Tuning a nanobody against a DUF6883 protein

The binder, a nanobody, covers a patch of β-strands with neighbouring helices and loops on its target, a DUF6883 domain-containing protein from Pseudomonadota. This surface mixes aromatic and aliphatic side chains with several arginines and lysines.

Target sequence: MMPLQAVGMGHRPSAIYLPECDRLHIERAKIVDYLLSDGNGRGKAGFFRRLGFHSDRWEELADALRHQASSNPVCSQFDSPYGTRYVVEGSLLSPDGRWPPARIATVWLLESATSQRPRLITAFPA

Starting binder: QLQLVESGGGLVQAGGSMRLSCAASGTISDYFMGWHRQAPGKQRELVAKILGDYTVYDDSVKGRFTISRDNTKNTVYLQMNSLKVEDTAVYYCAAEDEDTGVGEYWGQGTQVTVSS

All structures and binding effects here are computed estimates that still need experimental confirmation. Numbering runs sequentially along each chain and follows no antibody scheme. Mutations are always in the binder, and each candidate is built from and compared with the incumbent, the best design so far.

1. Problem: Binder Phe32, in CDR1, rests against target Arg85, Val107, Ile121 and Thr122. Does Phe32Ile improve predicted recognition of the target? Solution: Yes, predicted recognition improves, and this candidate becomes the incumbent. Of those partners, Ile32 keeps only Thr122, so added contact is no explanation. A smaller nonpolar side chain may simply fit more easily.

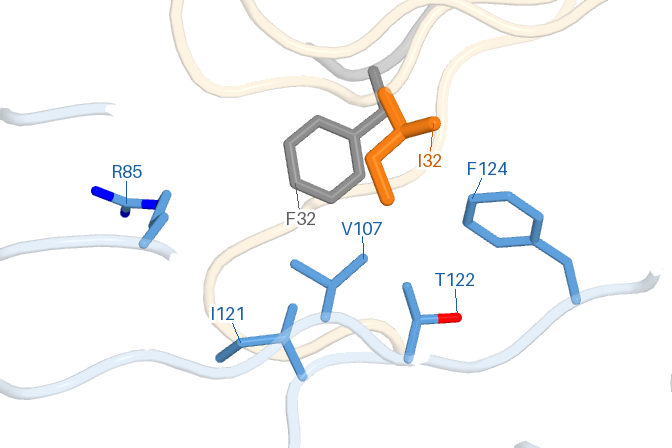
Phe32Ile is shown near target Arg85, Val107 and Thr122, with the old side chain gray, the new one orange and target residues blue. Only one of the repeated predictions is pictured each time, with dashes for its possible hydrogen bonds; the text follows the consensus of the predictions, so the two can differ.

2. Problem: Binder Ile32 touches target Thr122, while Asp53 in CDR2 has no steady partner. What happens to predicted affinity when Ile32Tyr+Asp53Arg is introduced? Solution: Predicted affinity falls sharply, and the incumbent stays. The candidate cannot be placed reliably on the target. Tyrosine may crowd the site, or arginine may be repelled by this basic surface; their effects cannot be separated.

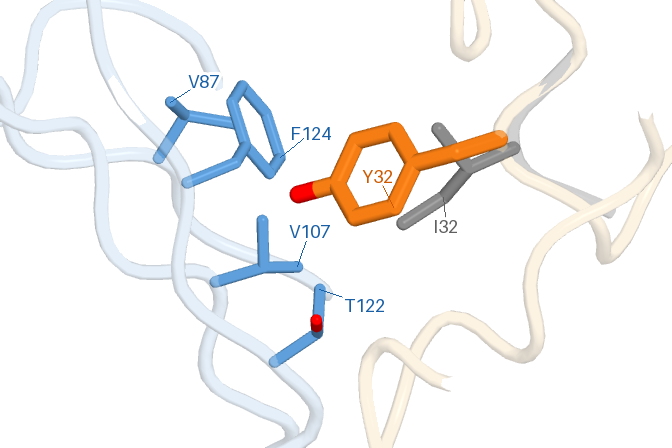
Ile32Tyr is laid onto the earlier design's pose, beside target Val87, Val107, Thr122 and Phe124.

3. Problem: Binder Val56, in CDR2, lies against target Phe124 and Ala126. Binder Asp99, in CDR3, has a salt bridge to target Arg85 and a backbone hydrogen bond to Arg119. How is modelled binding affected by Val56Asp+Asp99Glu? Solution: Negatively, in the model, so both are dropped. The binder shifts, with Glu99 pairing with target Arg119 and making a backbone hydrogen bond to Lys30. Binder Asp56 loses valine's packing and sits near target Glu89, where repulsion may contribute.

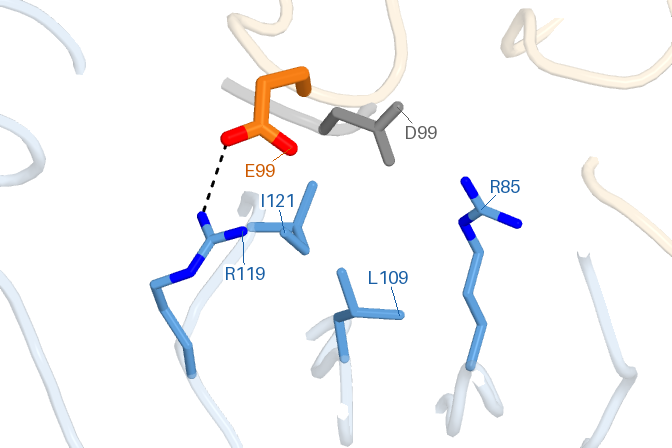
Asp99Glu is shown with target Arg85, Leu109, Arg119 and Ile121.

4. Problem: In CDR3, binder Glu98 leans on target Arg85 and forms a salt bridge with it, while Val102 grazes target Tyr34. True or false: Glu98Asp+Val102Gly weakens predicted binding. Solution: False, predicted binding strengthens, and both are kept. Binder Asp98 retains the bridge and adds target Ile121, Gly102 still grazes target Tyr34, and binder Asp30 gains a backbone hydrogen bond to target Arg85. The shorter acid and flexible glycine may together help the loop settle.

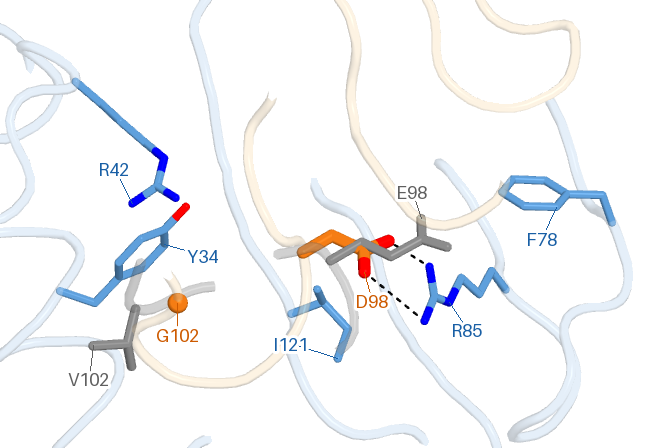
Glu98Asp+Val102Gly is shown with target Tyr34, Arg85 and Ile121.

5. Problem: Binder Asp99 now forms a salt bridge with target Arg119. Before Asp99Ser goes on an order sheet, is it expected to hurt binding? Solution: No, the prediction is essentially neutral, and the incumbent stays. Serine only brushes Arg119, but binder Tyr54 and Glu96 gain packing. The bridge may be dispensable, or those gains may offset its loss.

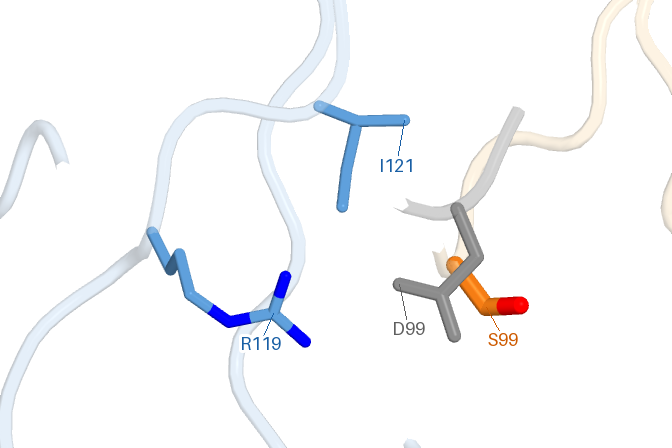
Asp99Ser is shown with target Arg119 and Ile121.

6. Problem: Binder Val56 meets target Phe124 and Ala126, while Gly103 in CDR3 has no lasting contact. Claim: Val56Asn+Gly103Tyr is a better predicted binder than the incumbent. Agree or disagree? Solution: Disagree; it is predicted to be about equal and is set aside. Asn56 keeps target Phe124 but loses Ala126, and Tyr103 just reaches target Asn40. A small loss and gain may cancel.

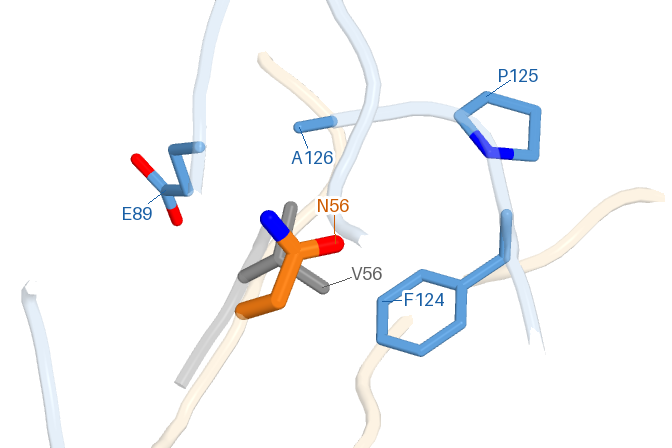
Val56Asn is shown with target Glu89, Phe124 and Ala126.

7. Problem: Binder Tyr54, in CDR2, nestles among target Cys75, Val87, Ala105 and Phe124 and hydrogen-bonds to Glu89. Does Tyr54Ile confer improved recognition in the model? Solution: No, predicted recognition worsens greatly, and tyrosine stays. No dependable binding arrangement emerges. Isoleucine lacks both the broad ring and the hydroxyl, so hydrophobicity alone appears insufficient.

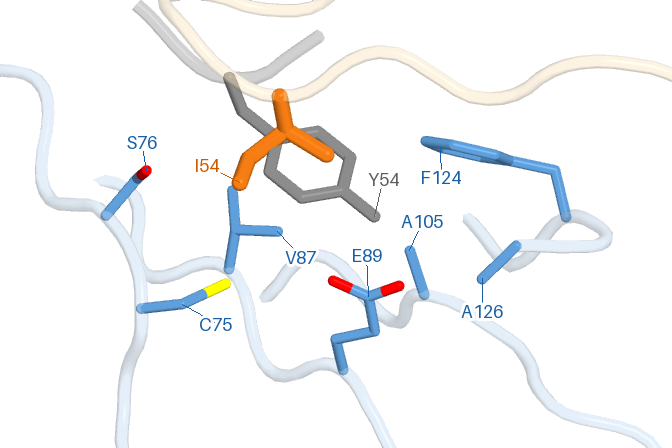
Tyr54Ile is shown with target Cys75, Val87, Glu89 and Phe124.

8. Problem: Binder Asp98 pairs with target Arg85 and touches Ile121, while Thr100 in CDR3 skims target Lys30. What happens to computed affinity with Asp98Glu+Thr100Ile? Solution: Computed affinity holds steady, and neither is adopted. Glu98 keeps both partners and adds a backbone hydrogen bond to target Lys30, while Ile100 rests on target Ala29 and Lys30. The added contacts bring no evident net benefit.

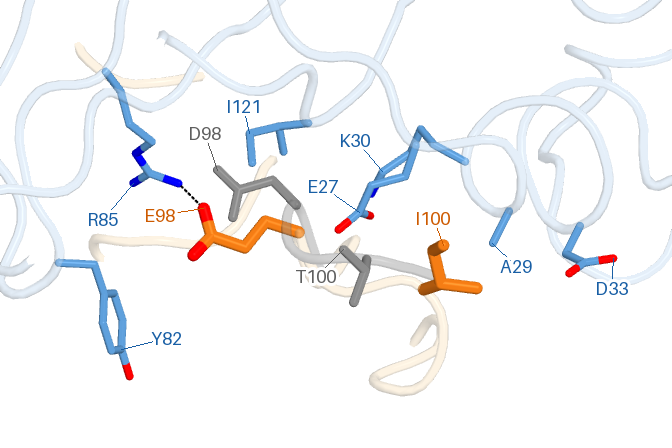
Asp98Glu+Thr100Ile is shown with target Ala29, Lys30, Arg85 and Ile121.

9. Problem: Binder Tyr54 still covers the patch around target Val87 and bonds to Glu89. How is predicted binding affected by Tyr54Asn? Solution: Very negatively, by prediction, so the incumbent stands. Again the binder's placement is uncertain. Asparagine can hydrogen-bond, but probably lacks the reach and nonpolar surface that tyrosine combines with that ability.

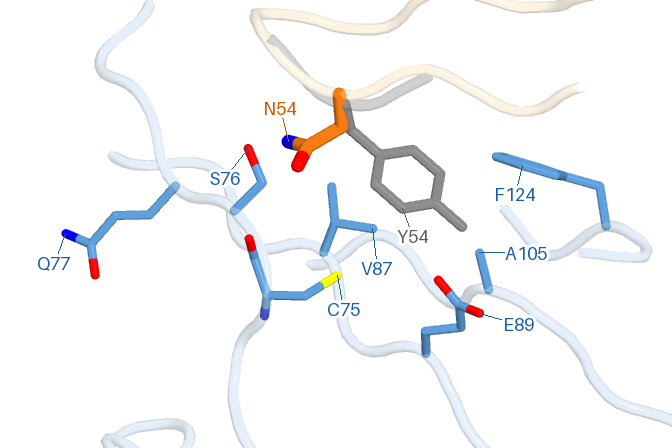
Tyr54Asn is laid onto the earlier design's pose, beside target Cys75, Val87, Glu89 and Phe124.

10. Problem: Binder Gly52, in CDR2, grazes target Phe78, and Glu96 in CDR3 forms salt bridges with target Arg42 and Lys44. True or false: Gly52Trp+Glu96Trp makes a weaker predicted binder. Solution: True, it is predicted to be far weaker and is discarded. Trp52 presses on target Phe78, Arg85 and Val87, but the binder shifts and its Trp96 finds no stable partner. Lost charge pairing and added bulk are both plausible causes.

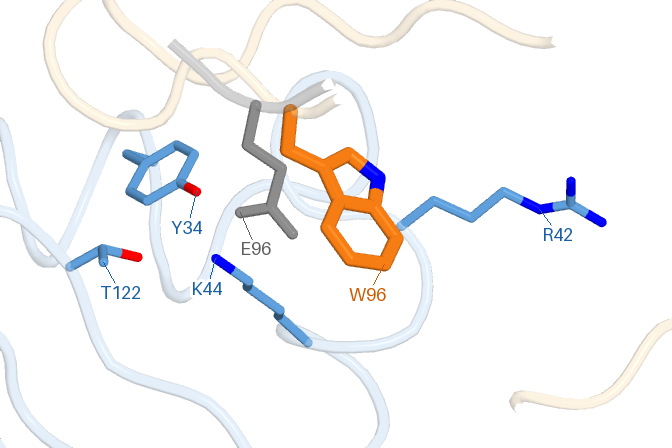
Glu96Trp is shown with target Tyr34, Arg42, Lys44 and Thr122.

11. Problem: Binder Lys49, in CDR2, lies against target Phe124, close to the like charge of target Lys44. Before ordering Lys49Gln, should one expect it to hurt binding? Solution: Yes, predicted binding suffers badly, and lysine stays. Glutamine only brushes target Arg42 and Phe124, and binder Asp30 loses its bond to target Arg85. Packing by lysine's long chain may outweigh the repulsion.

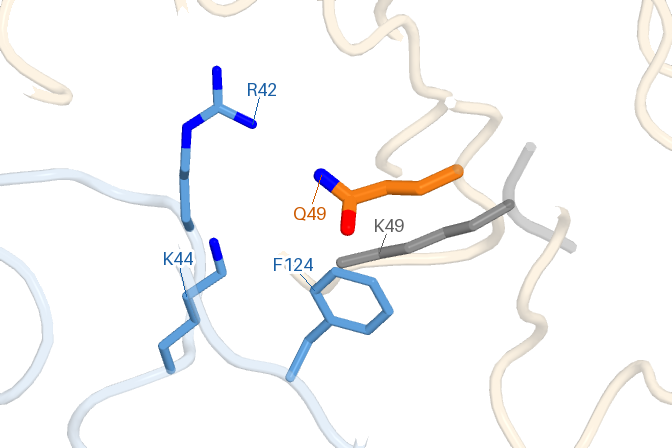
Lys49Gln is shown with target Arg42, Lys44 and Phe124.

12. Problem: Binder Val56 contacts target Phe124 and Ala126, while binder Thr100 hardly reaches target Lys30. Claim: Val56Met+Thr100Pro binds better than the incumbent in the model. Agree or disagree? Solution: Agree, it is predicted to bind better and takes over. Met56 keeps both partners, while Pro100 meets target Glu27 and forms a hydrogen bond between its backbone and that of target Lys30. Proline may stiffen the loop while methionine preserves nonpolar packing, but neither earns sole credit.

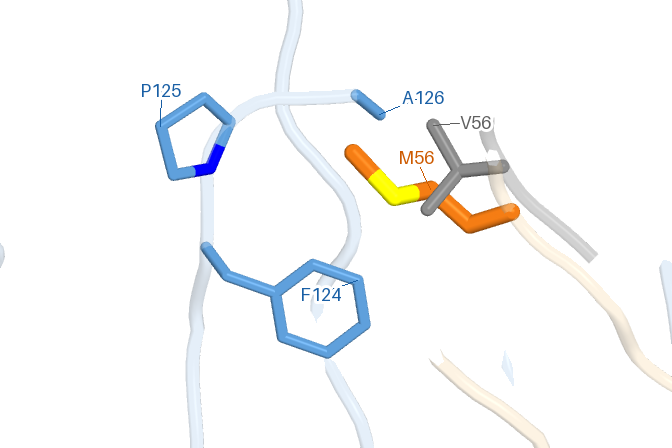
Val56Met is shown with target Phe124, Pro125 and Ala126.

13. Problem: Binder Glu104, in CDR3, rests on target Tyr34. Does Glu104Asp improve predicted recognition? Solution: No, predicted recognition worsens, and glutamate stays. Asp104 adds a hydrogen bond to target Tyr34, but binder Pro100 loses its backbone bond to target Lys30. The shorter side chain may pull the loop into a less favorable position.

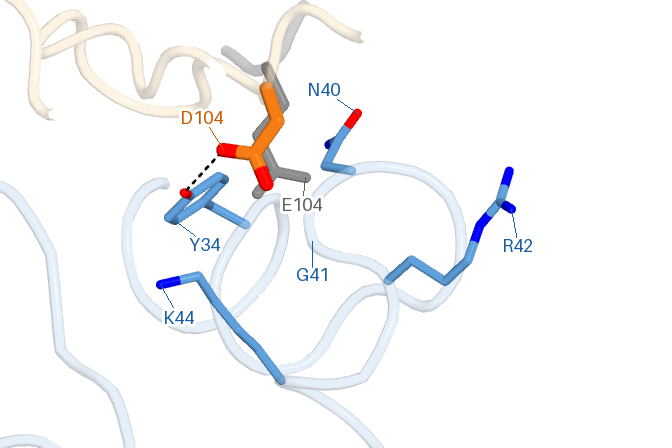
Glu104Asp is shown with target Tyr34, Asn40 and Arg42.

14. Problem: Binder Glu96 now hydrogen-bonds to target Tyr34 and Thr122 and forms a salt bridge with Lys44. What happens to predicted affinity with Glu96Leu? Solution: Predicted affinity falls steeply, and the incumbent remains. Leucine touches target Thr122 but makes none of those polar bonds, suggesting that this site needs the carboxylate.

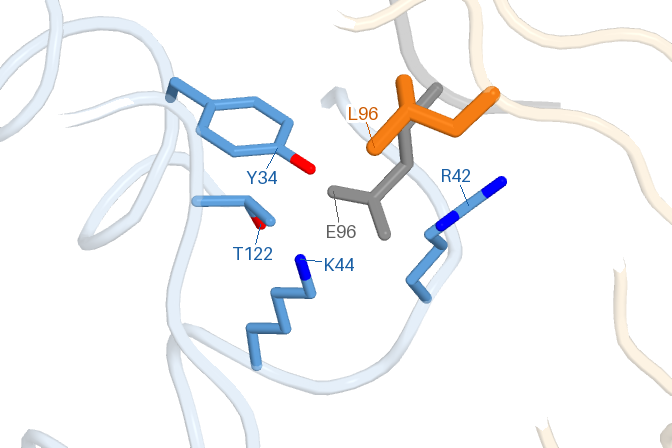
Glu96Leu is shown with target Tyr34, Lys44 and Thr122.

15. Problem: Binder Gly103 lightly contacts target Tyr34. How is modelled binding affected by Gly103Tyr alone? Solution: Positively, in the model, making this the incumbent. Tyr103 settles against target Asn40, probably adding useful surface, although binder Pro100 loses its backbone bond to target Lys30. In candidate 6 this ring only grazed Asn40, so its benefit may depend on the accompanying residues.

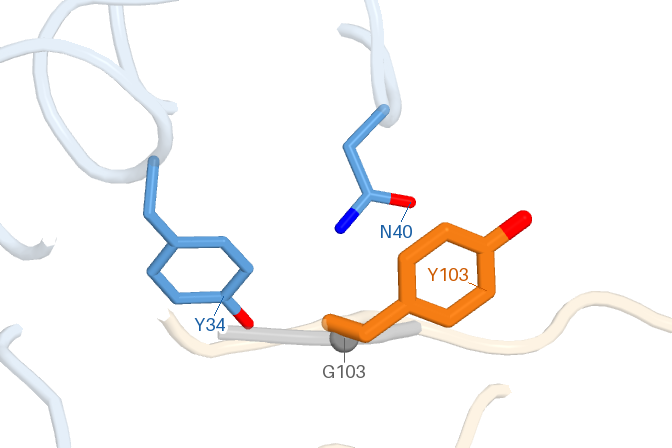
Gly103Tyr is shown with target Tyr34 and Asn40.

16. Problem: Binder Ile32 now rests on target Val107, and Gly101 in CDR3 skims target Ala29, Lys30 and Tyr34. True or false: Ile32Asp+Gly101Met weakens predicted binding. Solution: True, predicted binding is much weaker, and both are rejected. Asp32 forms a salt bridge with target Arg85, Met101 makes only glancing contacts, and binder Glu96 loses its hold on target Thr122. The new bridge may not repay the lost packing, though replacing glycine could also strain the loop.

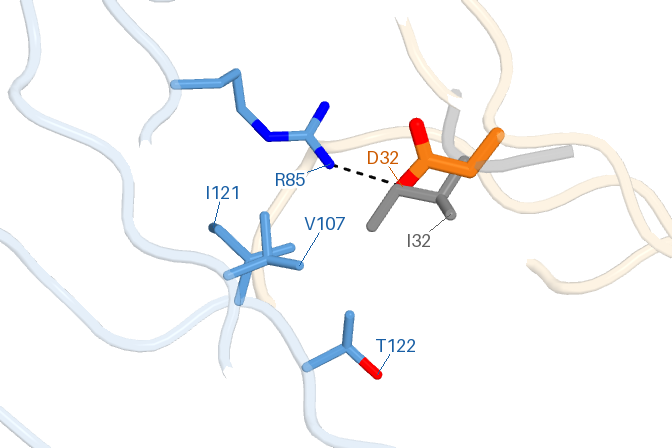
Ile32Asp is shown with target Arg85, Val107 and Thr122.

17. Problem: Binder Ile32 still touches target Val107. Before Ile32Phe is ordered, is it expected to hurt binding? Solution: Yes, predicted binding suffers greatly, and isoleucine stays. Phenylalanine also touches Val107, so the contacts do not explain the gap, but the preference agrees with candidate 1.

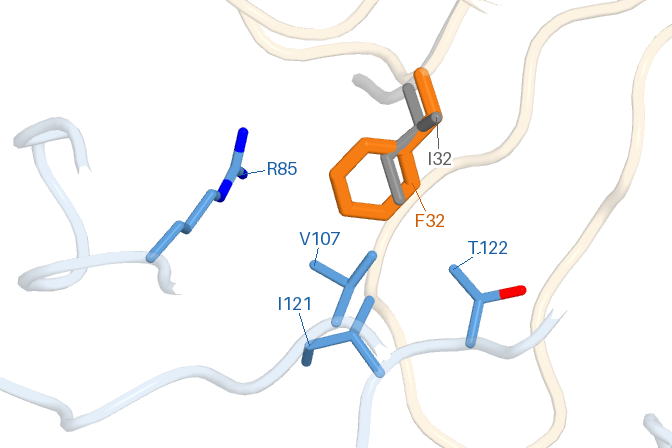
Ile32Phe is shown with target Arg85, Val107, Ile121 and Thr122.

The best design overall is candidate 15, carrying Phe32Ile+Val56Met+Glu98Asp+Thr100Pro+Val102Gly+Gly103Tyr. It is predicted to bind far better than the starting nanobody, and its interface is modelled with confidence.

Final binder: QLQLVESGGGLVQAGGSMRLSCAASGTISDYIMGWHRQAPGKQRELVAKILGDYTMYDDSVKGRFTISRDNTKNTVYLQMNSLKVEDTAVYYCAAEDDDPGGYEYWGQGTQVTVSS

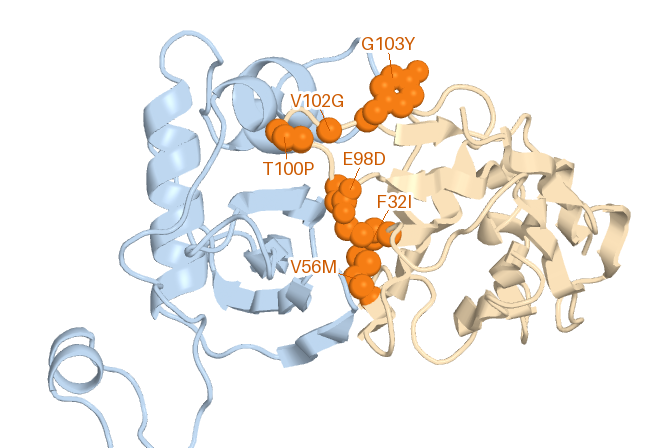
The whole final complex is shown with the target pale blue, the binder pale orange and side chains that differ from the start as orange spheres.

The predictions favor a binder anchored by Tyr54, Lys49 and Glu96. Tyr54 offers a ring to target Val87 and Phe124 and a hydroxyl to Glu89. Binder Lys49 lays a long side chain against target Phe124, and binder Glu96 supplies an acid for target Tyr34, Lys44 and Thr122.

Around these anchors, the predictions favor isoleucine at binder position 32 by target Val107, a nonpolar residue at 56 by target Phe124 and Ala126, an acid at 98 facing target Arg85, and tyrosine at 103 against target Asn40. Binder Pro100 and Gly102 appear to suit CDR3, though each arrives with another mutation. Glutamate is preferred to aspartate at 104, while 99 tolerates serine.

The models argue against aromatic bulk at binder position 32, against replacing the anchors and, less certainly, against acids at 32 or 56. Avoid judging a mutation by one new bond or one relieved repulsion, since either can accompany weaker predicted binding.